Design review of a minibinder against an MJ1316 domain protein

A tyrosine on one of the target's strands marks this site, with hydrophobic side chains and a glutamate and lysine nearby. The target is the MJ1316 RNA cyclic group end recognition domain-containing protein from Candidatus Marsarchaeota. All structures and binding outcomes here are computed predictions, not measurements.

Target sequence: MKTTIRDLLNKIKWDPRYRGKGEIYFIDRKNNTITLDCCEAEKITDISKNYFRIGEKHNAKYIPFHRIVKISHNDQVLWISKRWICNGIEKQNTQSFS

Starting binder, 81 residues: QHYTLEEYRESPQFQFGLNLLVNFARKMGLSERQVRRLTRLFDRVVLEAGGPPGEAAAEAFEAVLDEIDRLVREKRAAANQ

This is the structural model for those sequences.
């Protein structure tokens, strides 16, 4: 049975057997700069169909699932994207110098 | 198709992927010595994977990110002793 990103996020956030040492690595954008960042699963405040939220109210950040690079629990990799670099670089690096 | 290390390094996938990892490693508190070691690991994995530059860079990115995670975990474990 194939486990979705949404299932994994709910597991590391809410399942008592997995709660605590979950981390999510994702691509973020700050002032036209692409960066890699991470957050602890405990910082997740909402998990939707195709994004998750960290923080609350005016400080909330919404991360679409396609920006997730890696999900881990303790020392175990639960999910990792091999294709993000190939696909993301093309989309992100199509901004040209004019 | 075979590419030299220099040709891989010139690819945008290599430069973008490595830059993301270096900046992340520094944010996680890894030393400049550790960053240089990670850069050498990236080079090595790219050459070992071979093939199109995008796929080789993706393999190296995954391997180096795993190594960053391991080094950060080792640092945390040492601090708890």
């Amino acid at each position: 049975m194939k486990t979705t990103i949404r299932d994994l996020l709910n597991k590391i956030k809410w399942d008592p057997r997995y709660r605590g040492k979950g981390e999510i690595y994702f691509i973020d954008r700050k002032n036209n700069t692409i960066t890699l960042d991470c957050c602890e699963a405990e910082k997740i405040t909402d998990i939707s169909k195709n994004y998750f939220r960290i923080g609350e109210k005016h400080n909330a950040k919404y991360i679409p699932f396609h920006r997730i690079v890696k999900i881990s629990h303790n020392d175990q990799v639960l999910w990792i994207s091999k294709r993000w670099i190939c696909n993301g670089i093309e989309k992100q690096n199509t901004q040209s110098f004019s | 198709q075979h590419y030299t290390l220099e040709e891989y390094r010139e690819s945008p996938q290599f430069q973008f992927g490595l830059n993301l990892l270096v900046n992340f490693a520094r944010k996680m508190g890894l030393s400049e010595r550790q960053v240089r070691r990670l850069t050498r690991l990236f080079d090595r994995v790219v050459l070992e994977a071979g093939g199109p530059p995008g796929e080789a860079a993706a393999e190296a990115f995954e391997a180096v990110l795993d190594e960053i995670d391991r080094l950060v975990r080792e640092k945390r474990a040492a601090a708890n002793q």

That tyrosine, Y25, meets F24 on binder helix 2 and D69 on binder helix 4. Each variant is made from the best design so far, the incumbent, and compared with it.

Variant 1. E59→D and D69→Y alter helix 4. E59 forms a salt bridge with target K82, while D69 hydrogen-bonds to target Y25 and pairs with K70, close to the like-charged E23. Under these changes, predicted binding is worse. The variant cannot be placed reliably on the target. Shorter reach at 59 or crowding at 69 could be responsible.

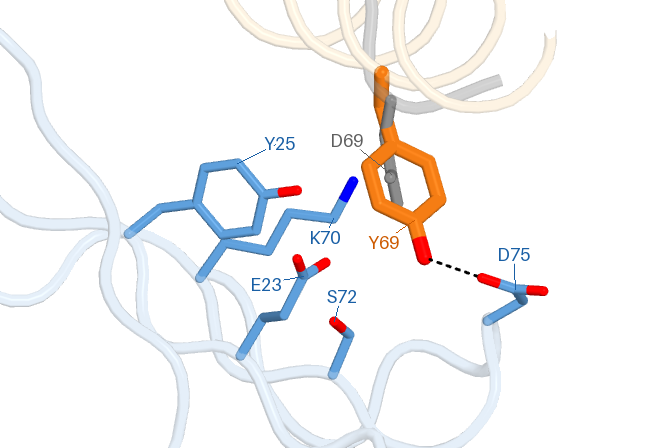
D69→Y near target E23, Y25 and K70, with the old side chain gray, the new one orange and target residues blue. The close-ups each come from a single predicted structure, whose polar contacts are dashed; the text follows the consensus of the predictions, so the two can differ.

Variant 2. F16→W enlarges a helix 2 ring lying against target I34, W84 and I89, and L65→G removes a helix 4 side chain resting on target K70. This binder is predicted to bind more weakly than the incumbent. Its placement is uncertain. Tryptophan may fit poorly, or glycine may loosen the helix.

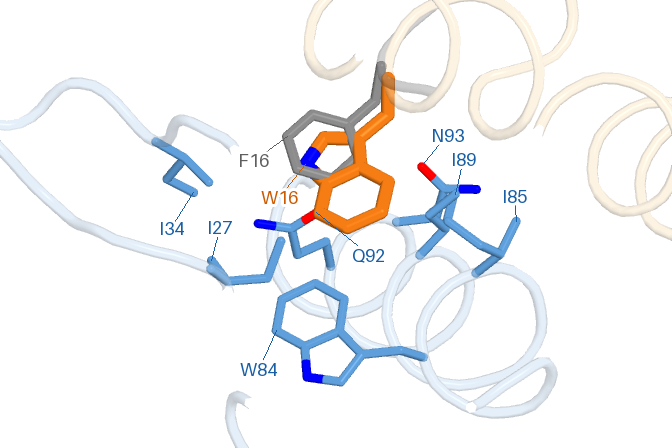
F16→W near target I34, W84, I85 and I89.

Variant 3. D69→Q neutralizes the helix 4 acid beside target E23, Y25 and K70. When it is introduced, predicted binding improves greatly, and this becomes the incumbent. Q69 hydrogen-bonds to target Y25, K70 and S72, and both it and binder L65 lie against Y25. The longer, neutral amide probably relieves repulsion from E23 while keeping polar partners, outweighing the lost salt bridge.

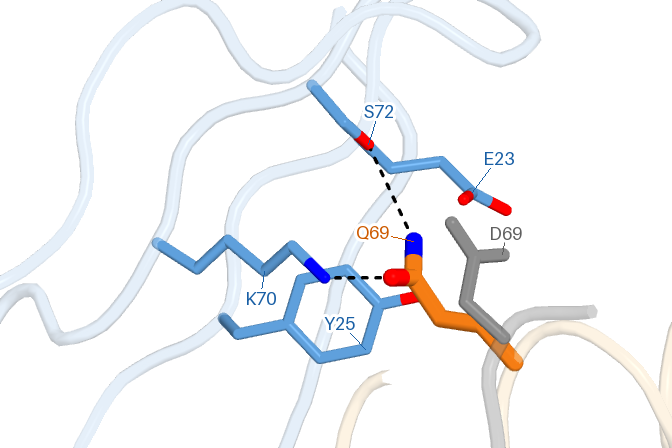
D69→Q among target E23, Y25, K70 and S72.

Variant 4. L21→R and K27→R alter helix 2, where L21 grazes target L36, and K27 bonds to the L36 backbone and pairs with target D37. Under these changes, modelled binding is far worse. No dependable arrangement emerges. Charge at 21 may disturb hydrophobic packing, or arginine may not reproduce the geometry of lysine at 27.

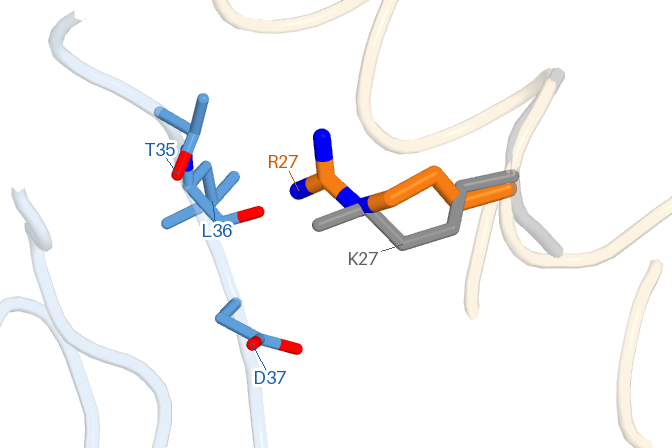
K27→R, laid onto the earlier design's pose, near target T35, L36 and D37.

Variant 5. E55→T replaces a helix 4 acid that brushes target R83. This binder is expected to bind about as strongly as the incumbent, and the change is not kept. T55 only skims target C86, suggesting a peripheral position.

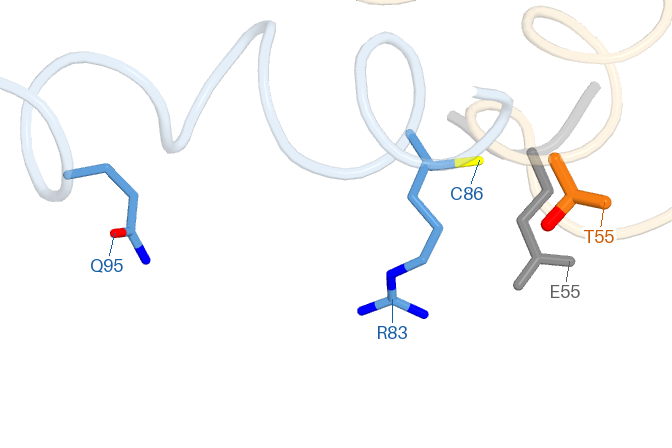
E55→T near target R83, C86 and Q95.

Variant 6. L20→M changes a helix 2 contact with target I34 and T35, and F61→I a helix 4 contact with target W84. When both are introduced, predicted binding declines sharply. The new contacts are unresolved. Flexible methionine or the smaller, branched isoleucine may spoil the fit despite remaining hydrophobic.

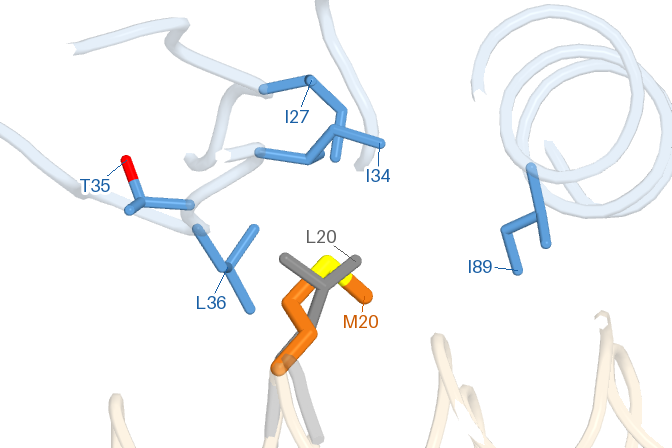
L20→M near target I34, T35 and L36.

Variant 7. Q13→H puts a ring at a helix 2 position with no lasting target contact. Under this change, predicted binding is essentially unaffected, and the incumbent stays. H13 rests on target I89, a contact that apparently adds little.

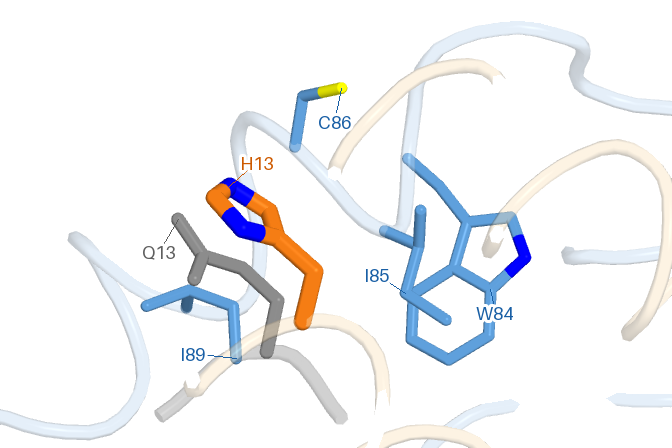
Q13→H near target W84, I85, C86 and I89.

Variant 8. A77→E adds an acid late in helix 4, where alanine has no regular target partner. This binder is modelled to bind about as well as the incumbent, which stays. E77 finds no partner either, the likely reason it is tolerated.

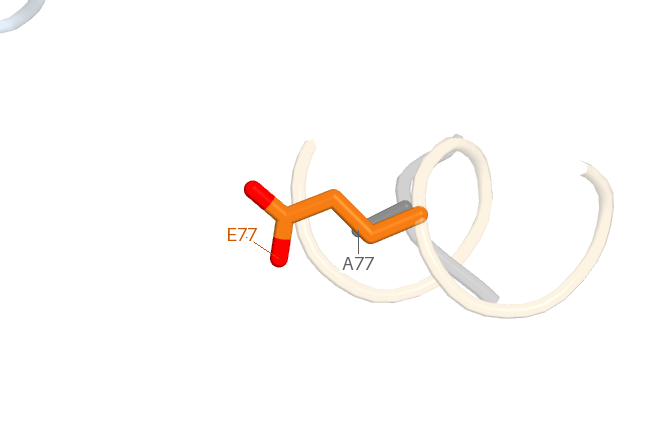
A77→E, with no target residue close enough to draw.

Variant 9. P52→H changes a loop residue without a settled target contact, and E55→W replaces the helix 4 acid grazing target R83. When both are introduced, predicted binding holds steady, and neither is kept. H52 remains unengaged and W55 merely brushes target C86, so the added bulk seems to bury little surface.

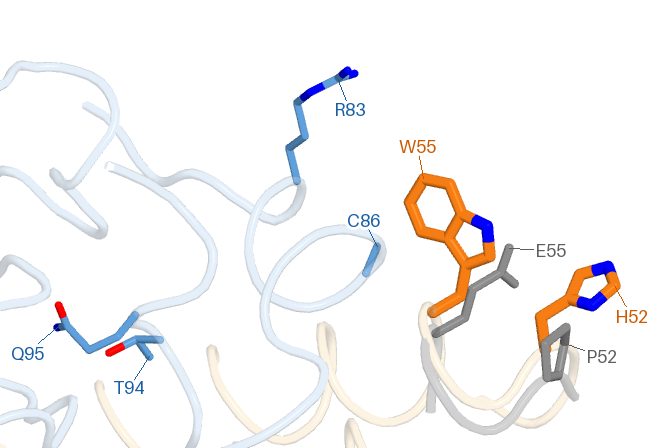
E55→W and P52→H, with target R83, C86, T94 and Q95.

Variant 10. F24→H and F61→Q make hydrophobic positions polar. F24 on helix 2 lies across target Y25, L36, D37 and C38, and F61 on helix 4 meets target W84. Under these changes, computed binding is far worse. The complex is poorly defined. Lost hydrophobic packing is a plausible cause at either position.

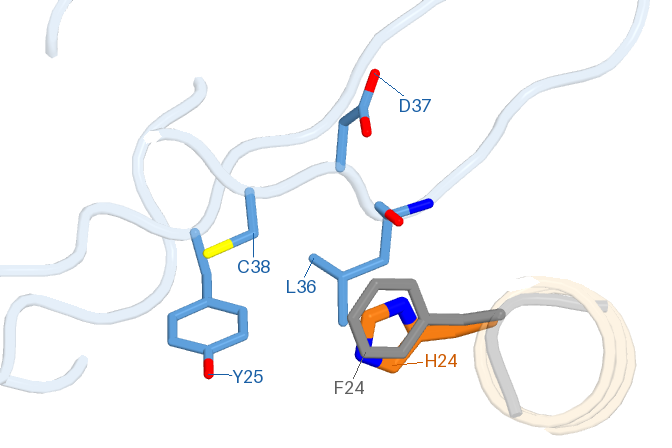
F24→H near target Y25, L36, D37 and C38.

Variant 11. M28→K adds a positive charge to helix 2, where methionine makes no consistent target contact. This binder is predicted to bind about as strongly as the incumbent, which stays. K28 just reaches target C38, probably too lightly to matter.

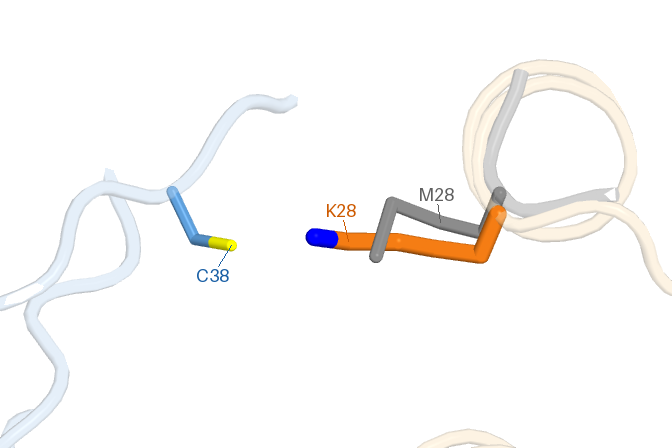
M28→K beside target C38.

Variant 12. P12→I changes an unengaged helix 2 residue, and Q69→F removes the helix 4 amide bonded to target Y25, K70 and S72. When both are introduced, predicted binding declines steeply. No trustworthy placement results. Phenylalanine cannot make those hydrogen bonds, and tyrosine here also accompanies a loss in variant 1, though neither ring is tested alone.

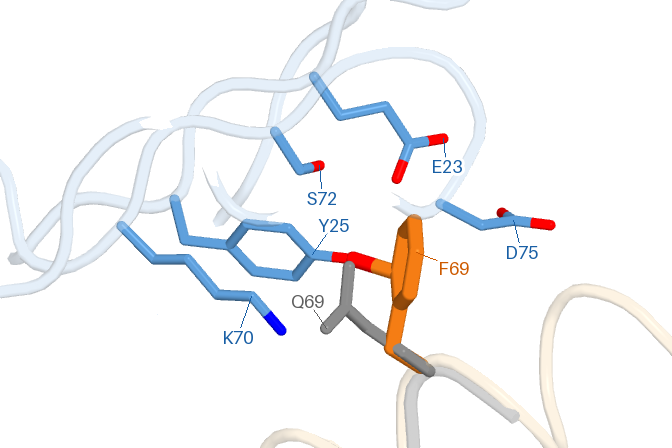
Q69→F near target E23, Y25, K70 and S72.

Variant 13. A58→L enlarges a helix 4 alanine with no persistent target contact. Under this change, predicted binding is far worse. L58 presses on target K82, while binder L65 leaves target K70 and Q69 loses its bond to target S72. The bulk may shift helix 4 out of position.

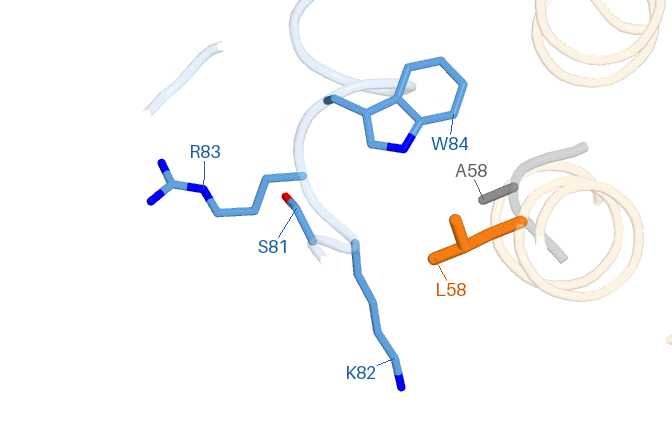
A58→L near target S81, K82, R83 and W84.

Variant 14. Q13→R and F24→L alter helix 2, where Q13 has no steady partner and F24 covers target Y25, L36, D37 and C38. This binder is expected to bind far more weakly than the incumbent. Its contacts cannot be assigned with confidence. As in variant 10, losing the phenyl ring is a suspect, but R13 could contribute.

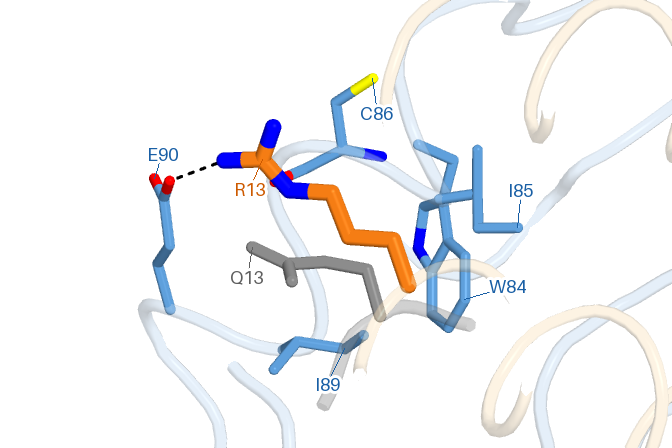
Q13→R near target C86, I89 and E90.

Variant 15. A58→E puts an acid in place of the unengaged helix 4 alanine. When it is introduced, modelled binding declines sharply. E58 lies against target I85, and binder K27 loses its bond to the target L36 backbone. Since leucine also fares badly here, size is a likelier explanation than charge alone.

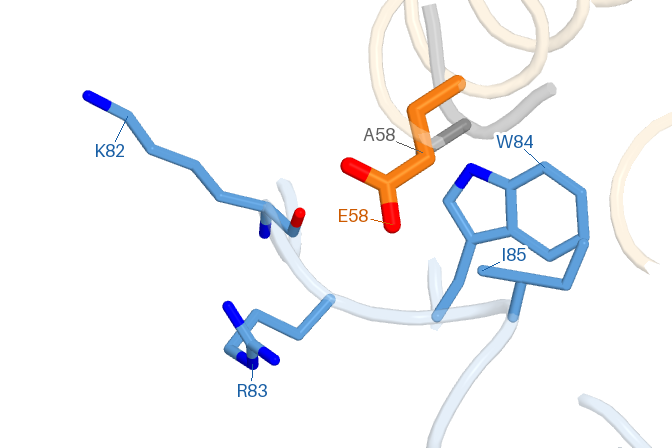
A58→E near target K82, R83, W84 and I85.

Variant 16. Q13→H, at the unengaged helix 2 position, comes with E62→F, which replaces a helix 4 acid resting on target I80. Under these changes, predicted binding is far better, and both pass into the new incumbent. F62 spreads over target V69, I80, S81 and K82. H13 touches target C86 and hydrogen-bonds to its backbone, and binder L20 gains target L36. Because H13 alone makes little difference, the gain probably needs the phenyl ring covering this largely nonpolar patch, though the two changes may cooperate.

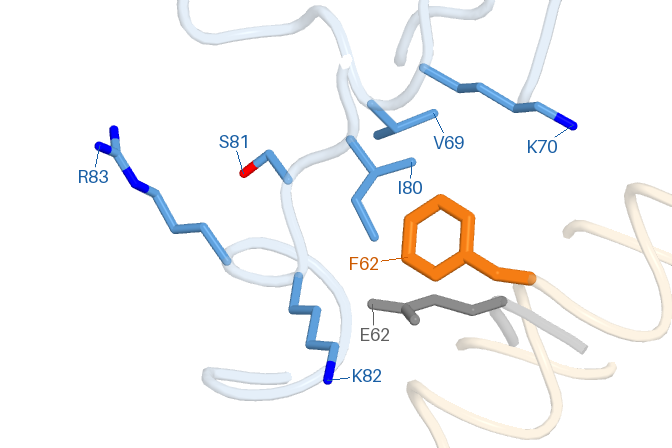
E62→F near target V69, I80, S81 and K82.

Variant 17. M28→K on helix 2 and R33→E on helix 3 change residues without stable target contacts. This binder is predicted to bind more weakly than the incumbent, which stays. K28 grazes target C38, and E33 remains unengaged. Binder Q69 loses hydrogen bonds to target E23 and S72, and binder R73 loses its bond to the target N74 backbone. The local contacts do not explain these losses, although the tolerance of K28 in variant 11 points toward E33 or the combination.

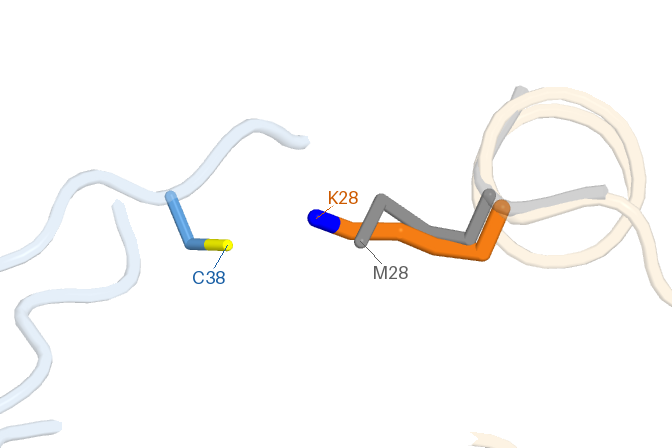
M28→K beside target C38.

The best design overall is variant 16, which carries Q13→H, E62→F and D69→Q and is predicted to bind far better than the start.

Final binder: QHYTLEEYRESPHFQFGLNLLVNFARKMGLSERQVRRLTRLFDRVVLEAGGPPGEAAAEAFFAVLDEIQRLVREKRAAANQ

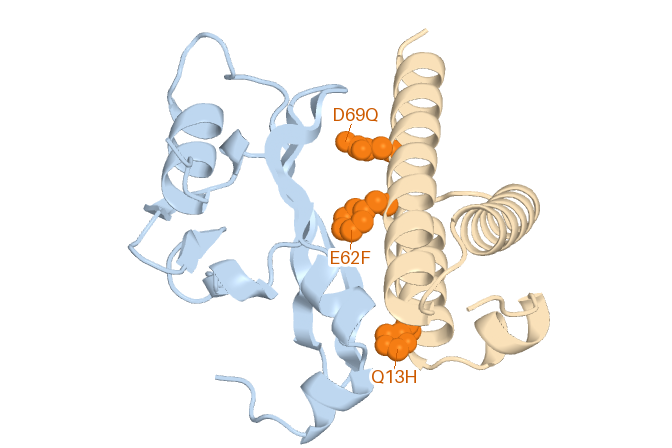
The final complex, with the target pale blue, the binder pale orange and side chains that differ from the start as orange spheres.

The predictions favor a broad hydrophobic face with a polar edge. On binder helix 2, F16 covers target I34, W84, I85 and I89, L20 follows target I34 to L36, and F24 spans target Y25 and L36 to C38. On helix 4, F61 meets target L36 and I85, F62 covers the patch around target I80, and L65 rests on target Y25.

At the polar edge, the clearest preference is a neutral amide at binder position 69, hydrogen-bonding to target E23, Y25, K70 and S72. Binder K27, D66 and R73 supply opposite charges for target D37, K70 and the E23 and D75 pair, respectively, while binder H13 reaches the target C86 backbone. Binder positions 28, 52, 55 and 77 appear more tolerant, although E55 pairs with target K82 in the final design.

The predictions favor keeping binder position 58 small. Less firmly, because the evidence comes from paired changes, they argue against an aromatic ring at binder position 69 and against replacing F24 or F61 with smaller or more polar side chains.